The target was a DUF2299 domain-containing protein from the archaeal family Sulfolobaceae. Its binding site lay mainly across β-strands rich in isoleucine and tyrosine, bordered by helices and by loops carrying both acidic and basic side chains.

Target sequence: MKVEELIDIIKWEGFKEALFYGLSECEELGKEFIGITLDNGDGIILRVNPYEYEILYILLYSNKKYSNNDLRLIGIFKSEENGNTYFIYQITNLRNFINMFGNDIKVIYVEVIRDALEDFLYTAMA

The binder was a 117-residue nanobody, numbered here sequentially rather than by an antibody scheme.

Starting sequence: EVQLVESGGGLVQPGGSLTLSCAASGFTLSSANNAWYRQAPGKKRELVAFINSGGYTNYMDSVKGRFTISRDNAKNSVYLQMNSLRAEDTAVYYCAALGHFSDIVSWGQGTLVTVSS

Structure prediction before any mutation:
Amino acid sequence: MKVEELIDIIKWEGFKEALFYGLSECEELGKEFIGITLDNGDGIILRVNPYEYEILYILLYSNKKYSNNDLRLIGIFKSEENGNTYFIYQITNLRNFINMFGNDIKVIYVEVIRDALEDFLYTAMA
Amino acid sequence: EVQLVESGGGLVQPGGSLTLSCAASGFTLSSANNAWYRQAPGKKRELVAFINSGGYTNYMDSVKGRFTISRDNAKNSVYLQMNSLRAEDTAVYYCAALGHFSDIVSWGQGTLVTVSS
């Protein structure tokens, strides 16, 4: 999916700015995963090609269990730093997911994913 | 052992300024995401400001333009510069070290800020 297509689908406050910041940082650092923190407590993980401005896939990172046709559980990540357990879902139909999840969401934060979570993502999606 | 120690809280008049400090020991702040949270009496702890490991910052709407988060890697410390203080900024302010997203790894003990005439 192209970046322009994604910003047409996701209208969350601050999402466009966070996405472009994350793409720039991934290019500079040689990284492929953008993490975006939402004001509802969930996170979005984007695997990107920062040189082609492409989104390879989109994941939901949450401490909540979701039962939803548009989400497929791909892994359970246990943080070694705090011992908490997080569920990682593949978003299988983005437009349906956004319609259910809602548009009244603000982006709090953007980061480049590193370390144990980065390693887990490569393994889980391999 | 990972420790975060806040300082710099106190009593200040509306419109005044205050600088909070958070000194870290047992880990390197520049390799982590950091945040300031605050908790007013009877309210839930709320996020005030973020700084990521790359130096990107973000703020809650009500403090944007008045507060500035910064990090000094040589001192292994995070700061919150608070300007144009208002009565609603009265709270205990907590420094936090974060994992990915808003995952809390460590809290400081808190420092009280009181804005009162």
């Amino acid at each position: 999916m192209k970046v322009e297509e994604l910003i047409d689908i996701i209208k969350w406050e601050g999402f466009k700015e966070a996405l472009f910041y994350g793409l720039s940082e991934c290019e500079e650092l040689g990284k492929e995963f953008i993490g975006i923190t939402l004001d509802n407590g969930d996170g979005i993980i984007l695997r990107v090609n920062p040189y082609e401005y492409e989104i390879l896939y989109i994941l939901l990172y949450s401490n909540k269990k979701y039962s939803n046709n548009d989400l497929r559980l791909i892994g359970i990540f246990k943080s070694e730093e705090n011992g908490n357990t997080y569920f990682i879902y593949q978003i299988t139909n983005l437009r349906n997911f956004i319609n259910m999840f809602g548009n009244d969401i603000k982006v709090i934060y953007v980061e480049v994913i590193r370390d144990a979570l980065e390693d887990f993502l490569y393994t889980a999606m391999a | 052992e990972v420790q975060l120690v806040e300082s710099g809280g106190g009593l200040v008049q509306p419109g005044g300024s205050l600088t909070l400090s958070c000194a870290a020991s047992g880990f390197t702040l520049s390799s982590a995401n950091n945040a300031w949270y605050r908790q007013a009496p009877g309210k839930k702890r709320e996020l005030v400001a973020f700084i990521n490991s790359g130096g990107y910052t973000n703020y809650m709407d009500s403090v944007k333009g008045r507060f500035t988060i910064s990090r000094d890697n040589a001192k292994n410390s995070v700061y919150l510069q608070m300007n144009s203080l208002r009565a609603e900024d009265t709270a205990v302010y907590y420094c936090a070290a974060l994992g990915h997203f808003s995952d809390i790894v460590s809290w400081g003990q808190g420092t009280l800020v009181t804005v009162s005439s």

All structures and effects on binding came from computational prediction, and none was measured. In the starting model, the binder's CDR3 loop placed Phe101 against target Gly35, Ile36, Thr37, Gly43, Ile45 and Tyr61, and His100 beside target Glu111, Ile113, Arg114 and Leu117. CDR2 lay along target Ile108 to Val110 and reached Tyr21. Each trial was made from the best design so far and compared with it.

In trial 1, the Gly99→His/His100→Phe/Phe101→Trp form of the binder was predicted to grip the target far less tightly. Binder Gly99 had only grazed target Glu81, but His100 had hydrogen-bonded to target Glu111 and the Arg114 backbone, and Phe101 had rested on the largely nonpolar strand surface. The variant could not be placed reliably on the target. Phenylalanine lacks histidine's polar ring nitrogens, and tryptophan may have been too bulky, but the three effects could not be separated.

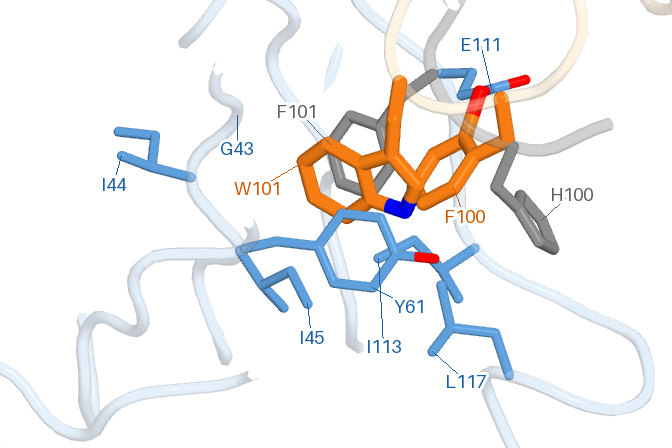
Binder edits Phe101→Trp and His100→Phe are shown with target Ile45, Tyr61, Glu111 and Leu117, with old side chains in gray, new ones in orange and target residues in blue. Dashes in these pictures mark polar contacts in a single prediction; the discussion ignores those that don't recur across predictions.

With Ser53→Asp in place in trial 2, the binder was predicted to underperform the best design so far. The CDR2 serine had lightly touched target Arg114, and the variant had no dependable bound structure. An acid might seem a good partner for that arginine, but the next target residue is Asp115, which may have repelled it.

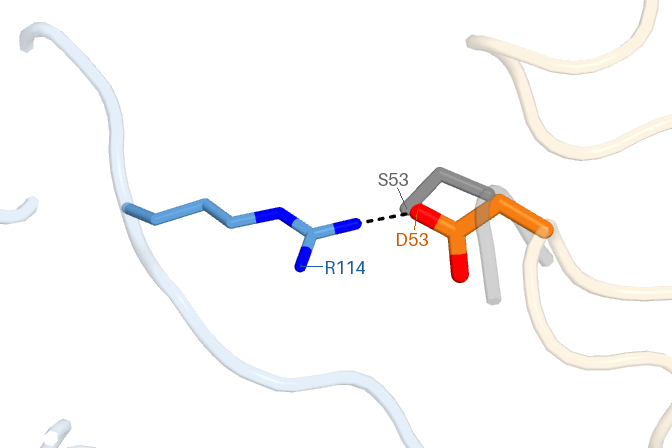
Binder edit Ser53→Asp is shown with target Arg114.

Trial 3 examined His100→Glu, and the result was a large loss in predicted binding. The histidine had combined hydrogen bonds with close contact against target Ile113 and Leu117, whereas the glutamate's contacts remained uncertain. A carboxylate here would plausibly repel target Glu111 and suit those nonpolar neighbours poorly.

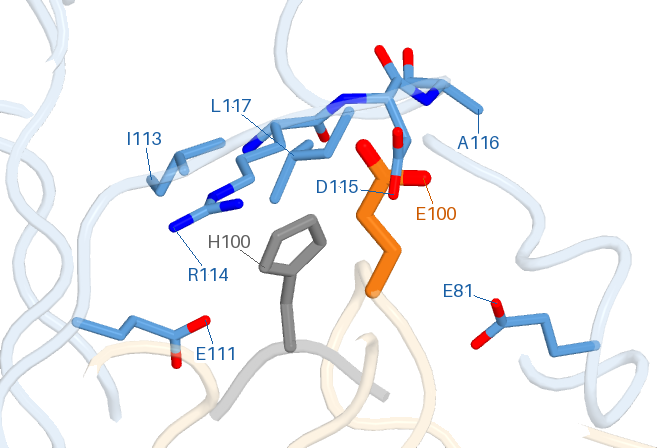
Binder edit His100→Glu is overlaid on the earlier design's pose, with target Glu111, Ile113, Arg114 and Leu117.

The Phe101→Asp form in trial 4 was predicted to hold the target far more weakly. The phenyl ring had covered the surface around target Gly35, Gly43 and Ile45, where the glycines' lack of side chains probably left room for it. No convincing complex emerged with aspartate, which would cover less of that surface and carry a charge that is costly to bury.

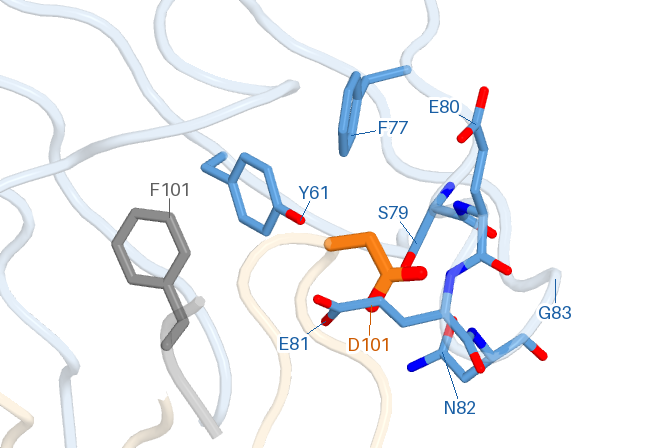
Binder edit Phe101→Asp is overlaid on the earlier design's pose, with target Tyr61, Phe77, Glu81 and Asn82.

With Asn58→Asp/Phe101→Ser/Ile104→Val in trial 5, the modelled binder fell far short of the best design so far. Binder Asn58 had hydrogen-bonded to the backbone of target Ile108, and Ile104 had bonded through its own backbone to target Asn82. The variant's position was unresolved. Valine could in principle keep a backbone bond, so loss of the Phe101 ring was a likelier cause, although no edit was isolated.

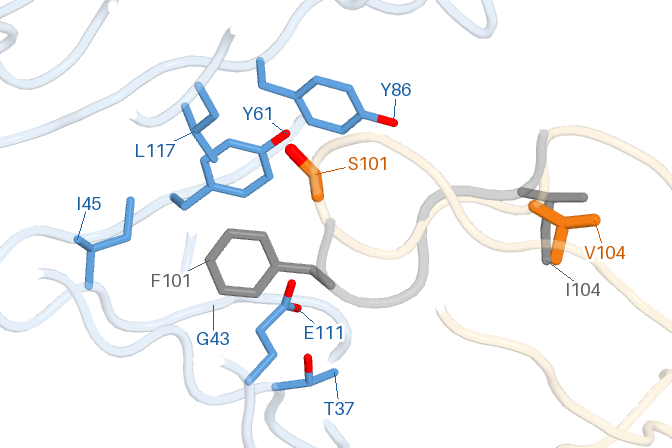
Binder edits Phe101→Ser and Ile104→Val are overlaid on the earlier design's pose, with target Thr37, Ile45, Tyr61 and Tyr86.

Trial 6 tested Tyr56→Val and gave a large loss in computed binding. The tyrosine had extended from CDR2 to lie against target Tyr21 and Val110, and no reliable arrangement was found without it. Valine, short and branched close to the backbone, probably could not span that distance.

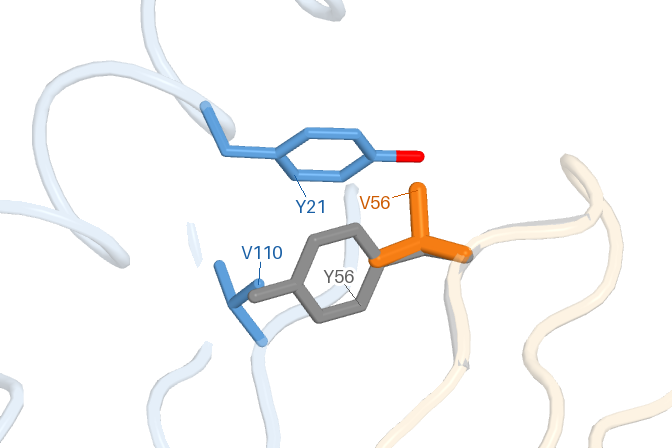
Binder edit Tyr56→Val is overlaid on the earlier design's pose, with target Tyr21 and Val110.

In trial 7, the Phe101→Arg form was predicted to grip the target less tightly. The loss was smaller than with aspartate, though the binder's placement was again uncertain. Arginine's long chain may have offered some nonpolar surface to the patch around target Ile45 and Tyr61, but its charged tip was probably a poor substitute for a phenyl ring.

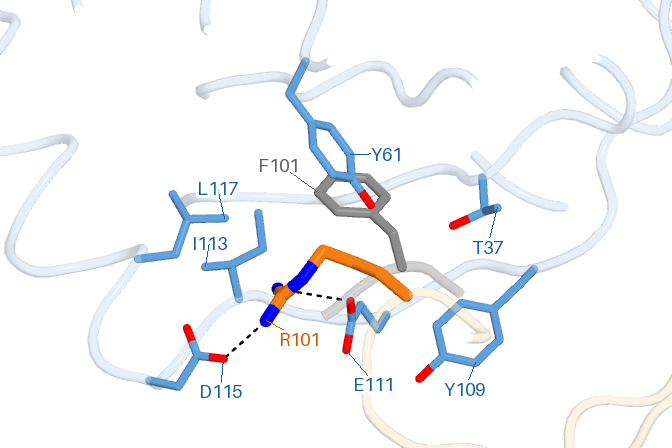
Binder edit Phe101→Arg is shown with target Thr37, Tyr61, Tyr109 and Glu111.

Carrying Ala32→Tyr/Asn52→Ser/His100→Gly in trial 8, the binder was predicted to underperform by a wide margin. Ala32 in CDR1 had made no lasting contact, while Asn52 had touched target Tyr109 and hydrogen-bonded to the Val110 backbone. The new contacts could not be established. Glycine removed the whole His100 side chain, a plausible source of the loss, but the other edits may also have contributed.

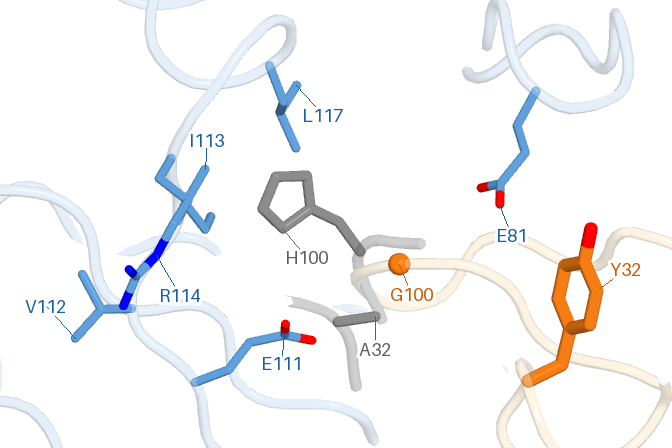
Binder edits His100→Gly and Ala32→Tyr are shown with target Glu111, Ile113, Arg114 and Leu117.

Trial 9 examined Phe50→Leu, and the result was a gain in predicted binding. The CDR2 phenylalanine had contacted target Tyr109, whereas leucine met both Tyr109 and Ile108. Elsewhere, binder His100 lost its packing against target Arg114. The smaller, more flexible hydrophobic side chain may have settled more easily against the strand, and the edit was carried forward.

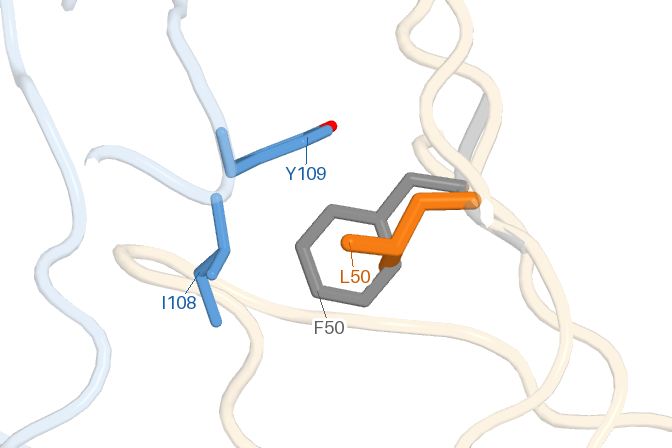
Binder edit Phe50→Leu is shown with target Ile108 and Tyr109.

The Ser53→Arg/Gly99→Arg/Val105→Phe form in trial 10 was predicted to grip the target far more tightly. In the Leu50 design, binder Ser53 had hydrogen-bonded to target Arg114. Arg53 instead lay against that residue, despite their like charges, and formed a salt bridge with target Asp115. Binder Arg99 turned a glancing contact with target Glu81 into a salt bridge, Phe105 leaned on Glu81 as valine had, and Ile104 regained its backbone bond to target Asn82. Pairing with the acidic loop residues probably helped, although this trial could not apportion the gain. All three edits were kept.

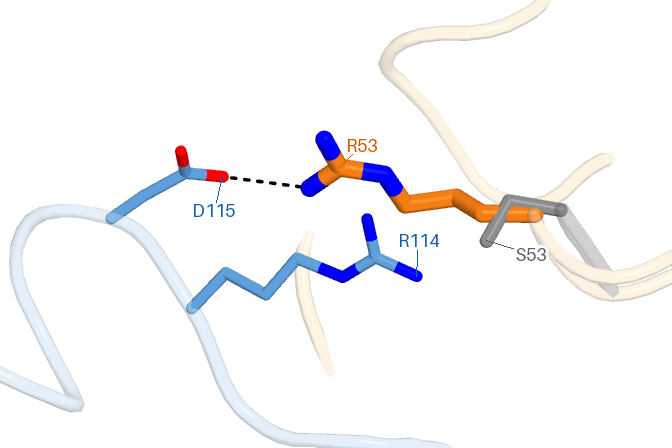
Binder edit Ser53→Arg is shown with target Arg114 and Asp115.

With Phe101→Tyr in place in trial 11, the binder was predicted to fall far below the best design so far. The phenylalanine had been surrounded by target Gly35 to Thr37, Gly43 to Ile45 and Tyr61, and adding just a hydroxyl left no trustworthy bound structure. This suggested a snug site with no room or hydrogen-bond partner for a polar group at the ring's tip.

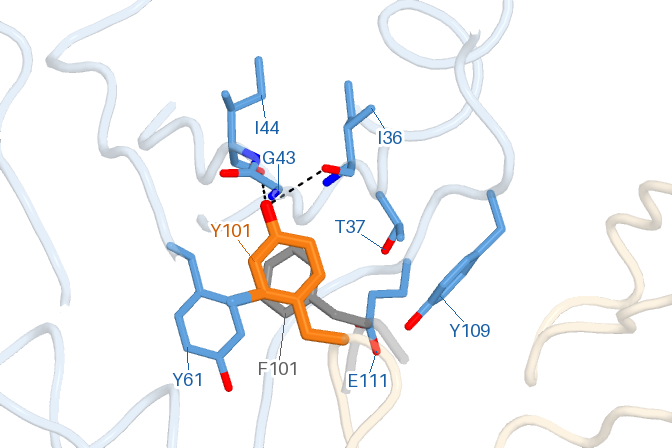
Binder edit Phe101→Tyr is shown with target Ile36, Thr37, Gly43, Ile44 and Tyr61.

Trial 12 tested Gly54→Ala/His100→Tyr/Asp103→Glu and returned a large loss in computed binding. Binder Gly54 had brushed target Tyr21, His100 had bonded to target Glu111, and Asp103 had hydrogen-bonded to target Ser79, Asn82 and Tyr86. The variant had no well-defined position. Each edit enlarged a residue and might have disturbed closely spaced contacts, but their separate shares were unknown.

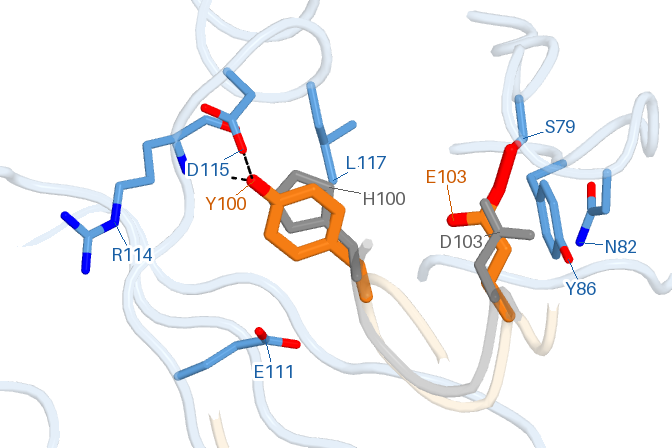
Binder edits His100→Tyr and Asp103→Glu are shown with target Ser79, Asn82, Tyr86, Glu111 and Arg114.

In trial 13, the Tyr56→Arg form was predicted to hold the target far more tightly. Arginine lay against target Tyr21 and Val110 as tyrosine had, but gave up a contact with Tyr109. Binder Asn52 traded its own Tyr109 contact for a hydrogen bond to target Tyr21, while binder Asn58 and His100 gained packing against target Tyr109 and Glu111, respectively. Taken with the valine result, this suggested that reach mattered more than aromaticity at position 56. Arg56 made no salt bridge, and the contacts did not fully explain the size of the gain. The edit was carried forward.

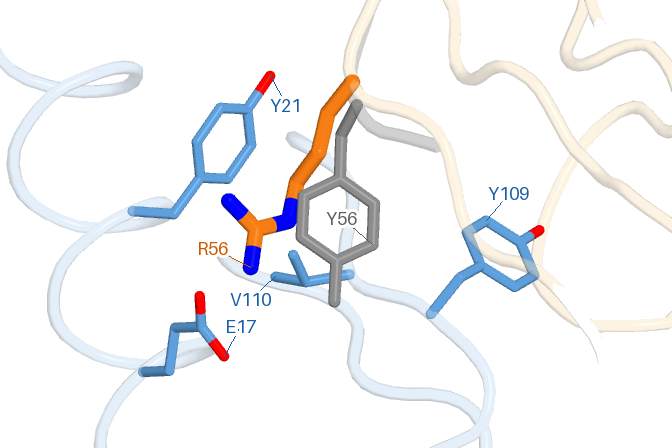
Binder edit Tyr56→Arg is shown with target Glu17, Tyr21, Tyr109 and Val110.

With Arg99→Gly in trial 14, the modelled binder greatly underperformed the best design so far. The salt bridge to target Glu81 disappeared, and glycine only skimmed target Glu111. Binder Asn33 and Asp103 also lost packing against target Tyr109 and Tyr61, respectively, and binder Asn52 lost its bond to target Tyr21. This reversal isolated one edit from trial 10 and suggested that Arg99 helped to steady the wider interface.

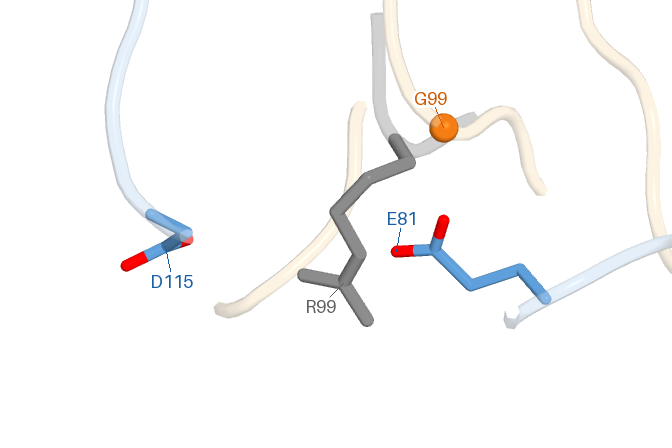
Binder edit Arg99→Gly is shown with target Glu81 and Asp115.

Trial 15 examined Asn58→Gln/His100→Leu/Phe101→Lys, and the result was a large loss in predicted binding. The original residues had all bonded to the target strand running from Ile108 to Glu111, and the variant could not be positioned with confidence. Leucine cannot make histidine's side-chain hydrogen bonds, lysine would bring charge to the nonpolar patch, and glutamine might overshoot the Ile108 backbone. Any of these could have contributed.

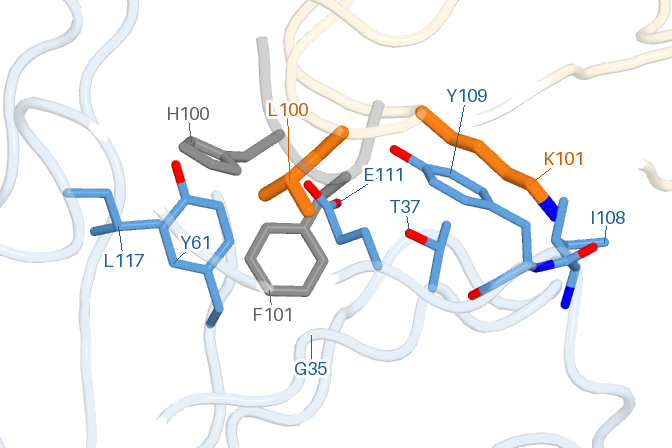
Binder edits Phe101→Lys and His100→Leu are overlaid on the earlier design's pose, with target Gly35, Thr37, Tyr61, Glu111 and Leu117.

The His100→Tyr form in trial 16 was predicted to grip the target far less tightly. Tyrosine touched target Phe77 and Leu117 and hydrogen-bonded to the backbones of Arg114, Ala116 and Leu117, but lacked histidine's bond to Glu111 and its contact with Ile113. Binder Asn33 also lost its hold on target Tyr109, and binder Asn52 its bond to target Tyr21. The larger ring probably shifted the binder, making new local bonds at the expense of contacts elsewhere.

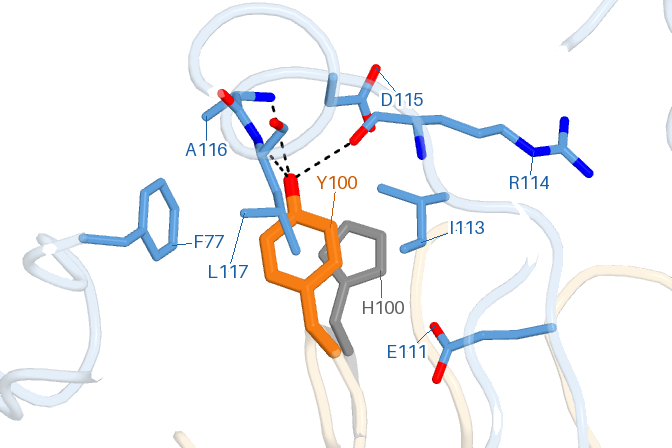
Binder edit His100→Tyr is shown with target Phe77, Glu111, Arg114, Ala116 and Leu117.

The best design overall was that of trial 13, which carried Phe50→Leu/Ser53→Arg/Tyr56→Arg/Gly99→Arg/Val105→Phe. Its interface was modelled with confidence, and its predicted binding was far better than that of the starting design.

Final sequence: EVQLVESGGGLVQPGGSLTLSCAASGFTLSSANNAWYRQAPGKKRELVALINRGGRTNYMDSVKGRFTISRDNAKNSVYLQMNSLRAEDTAVYYCAALRHFSDIFSWGQGTLVTVSS

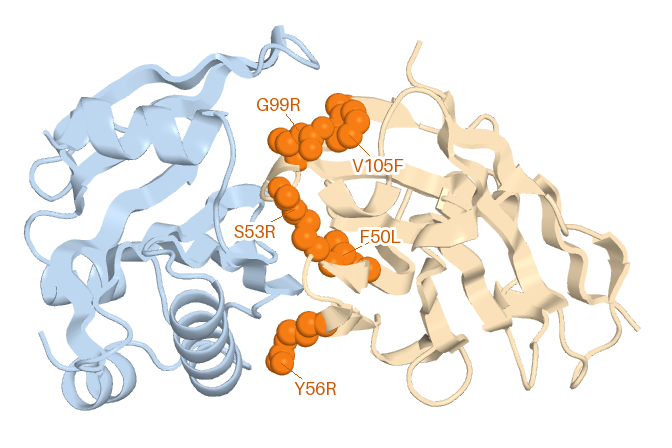
The whole final complex is shown with the target in pale blue, the binder in pale orange and the side chains that differ from the start as orange spheres.

Overall, the predictions favored an interface centred on binder Phe101 and His100. Position 101 called for a plain phenyl ring on the target's nonpolar strand surface, where aspartate, arginine and even tyrosine each fared worse. Position 100 was best served by a compact polar ring that could bond to target Glu111 while lying against Ile113 and Leu117, a role that neither glutamate nor tyrosine filled. Binder Asn33, Asn52, Asn58 and Asp103 supplied surrounding hydrogen bonds, though none was tested alone.

Around that centre, the predictions favored leucine at binder position 50, against target Tyr109, and long basic side chains: Arg99 paired with target Glu81, and Arg56 lying across target Tyr21 and Val110. Binder Arg53, paired with target Asp115, and binder Phe105 were supported only as part of a combined change. The changes to avoid were an acid at binder position 53, short side chains at 56 or 99, and added charge or bulk at 100 or 101.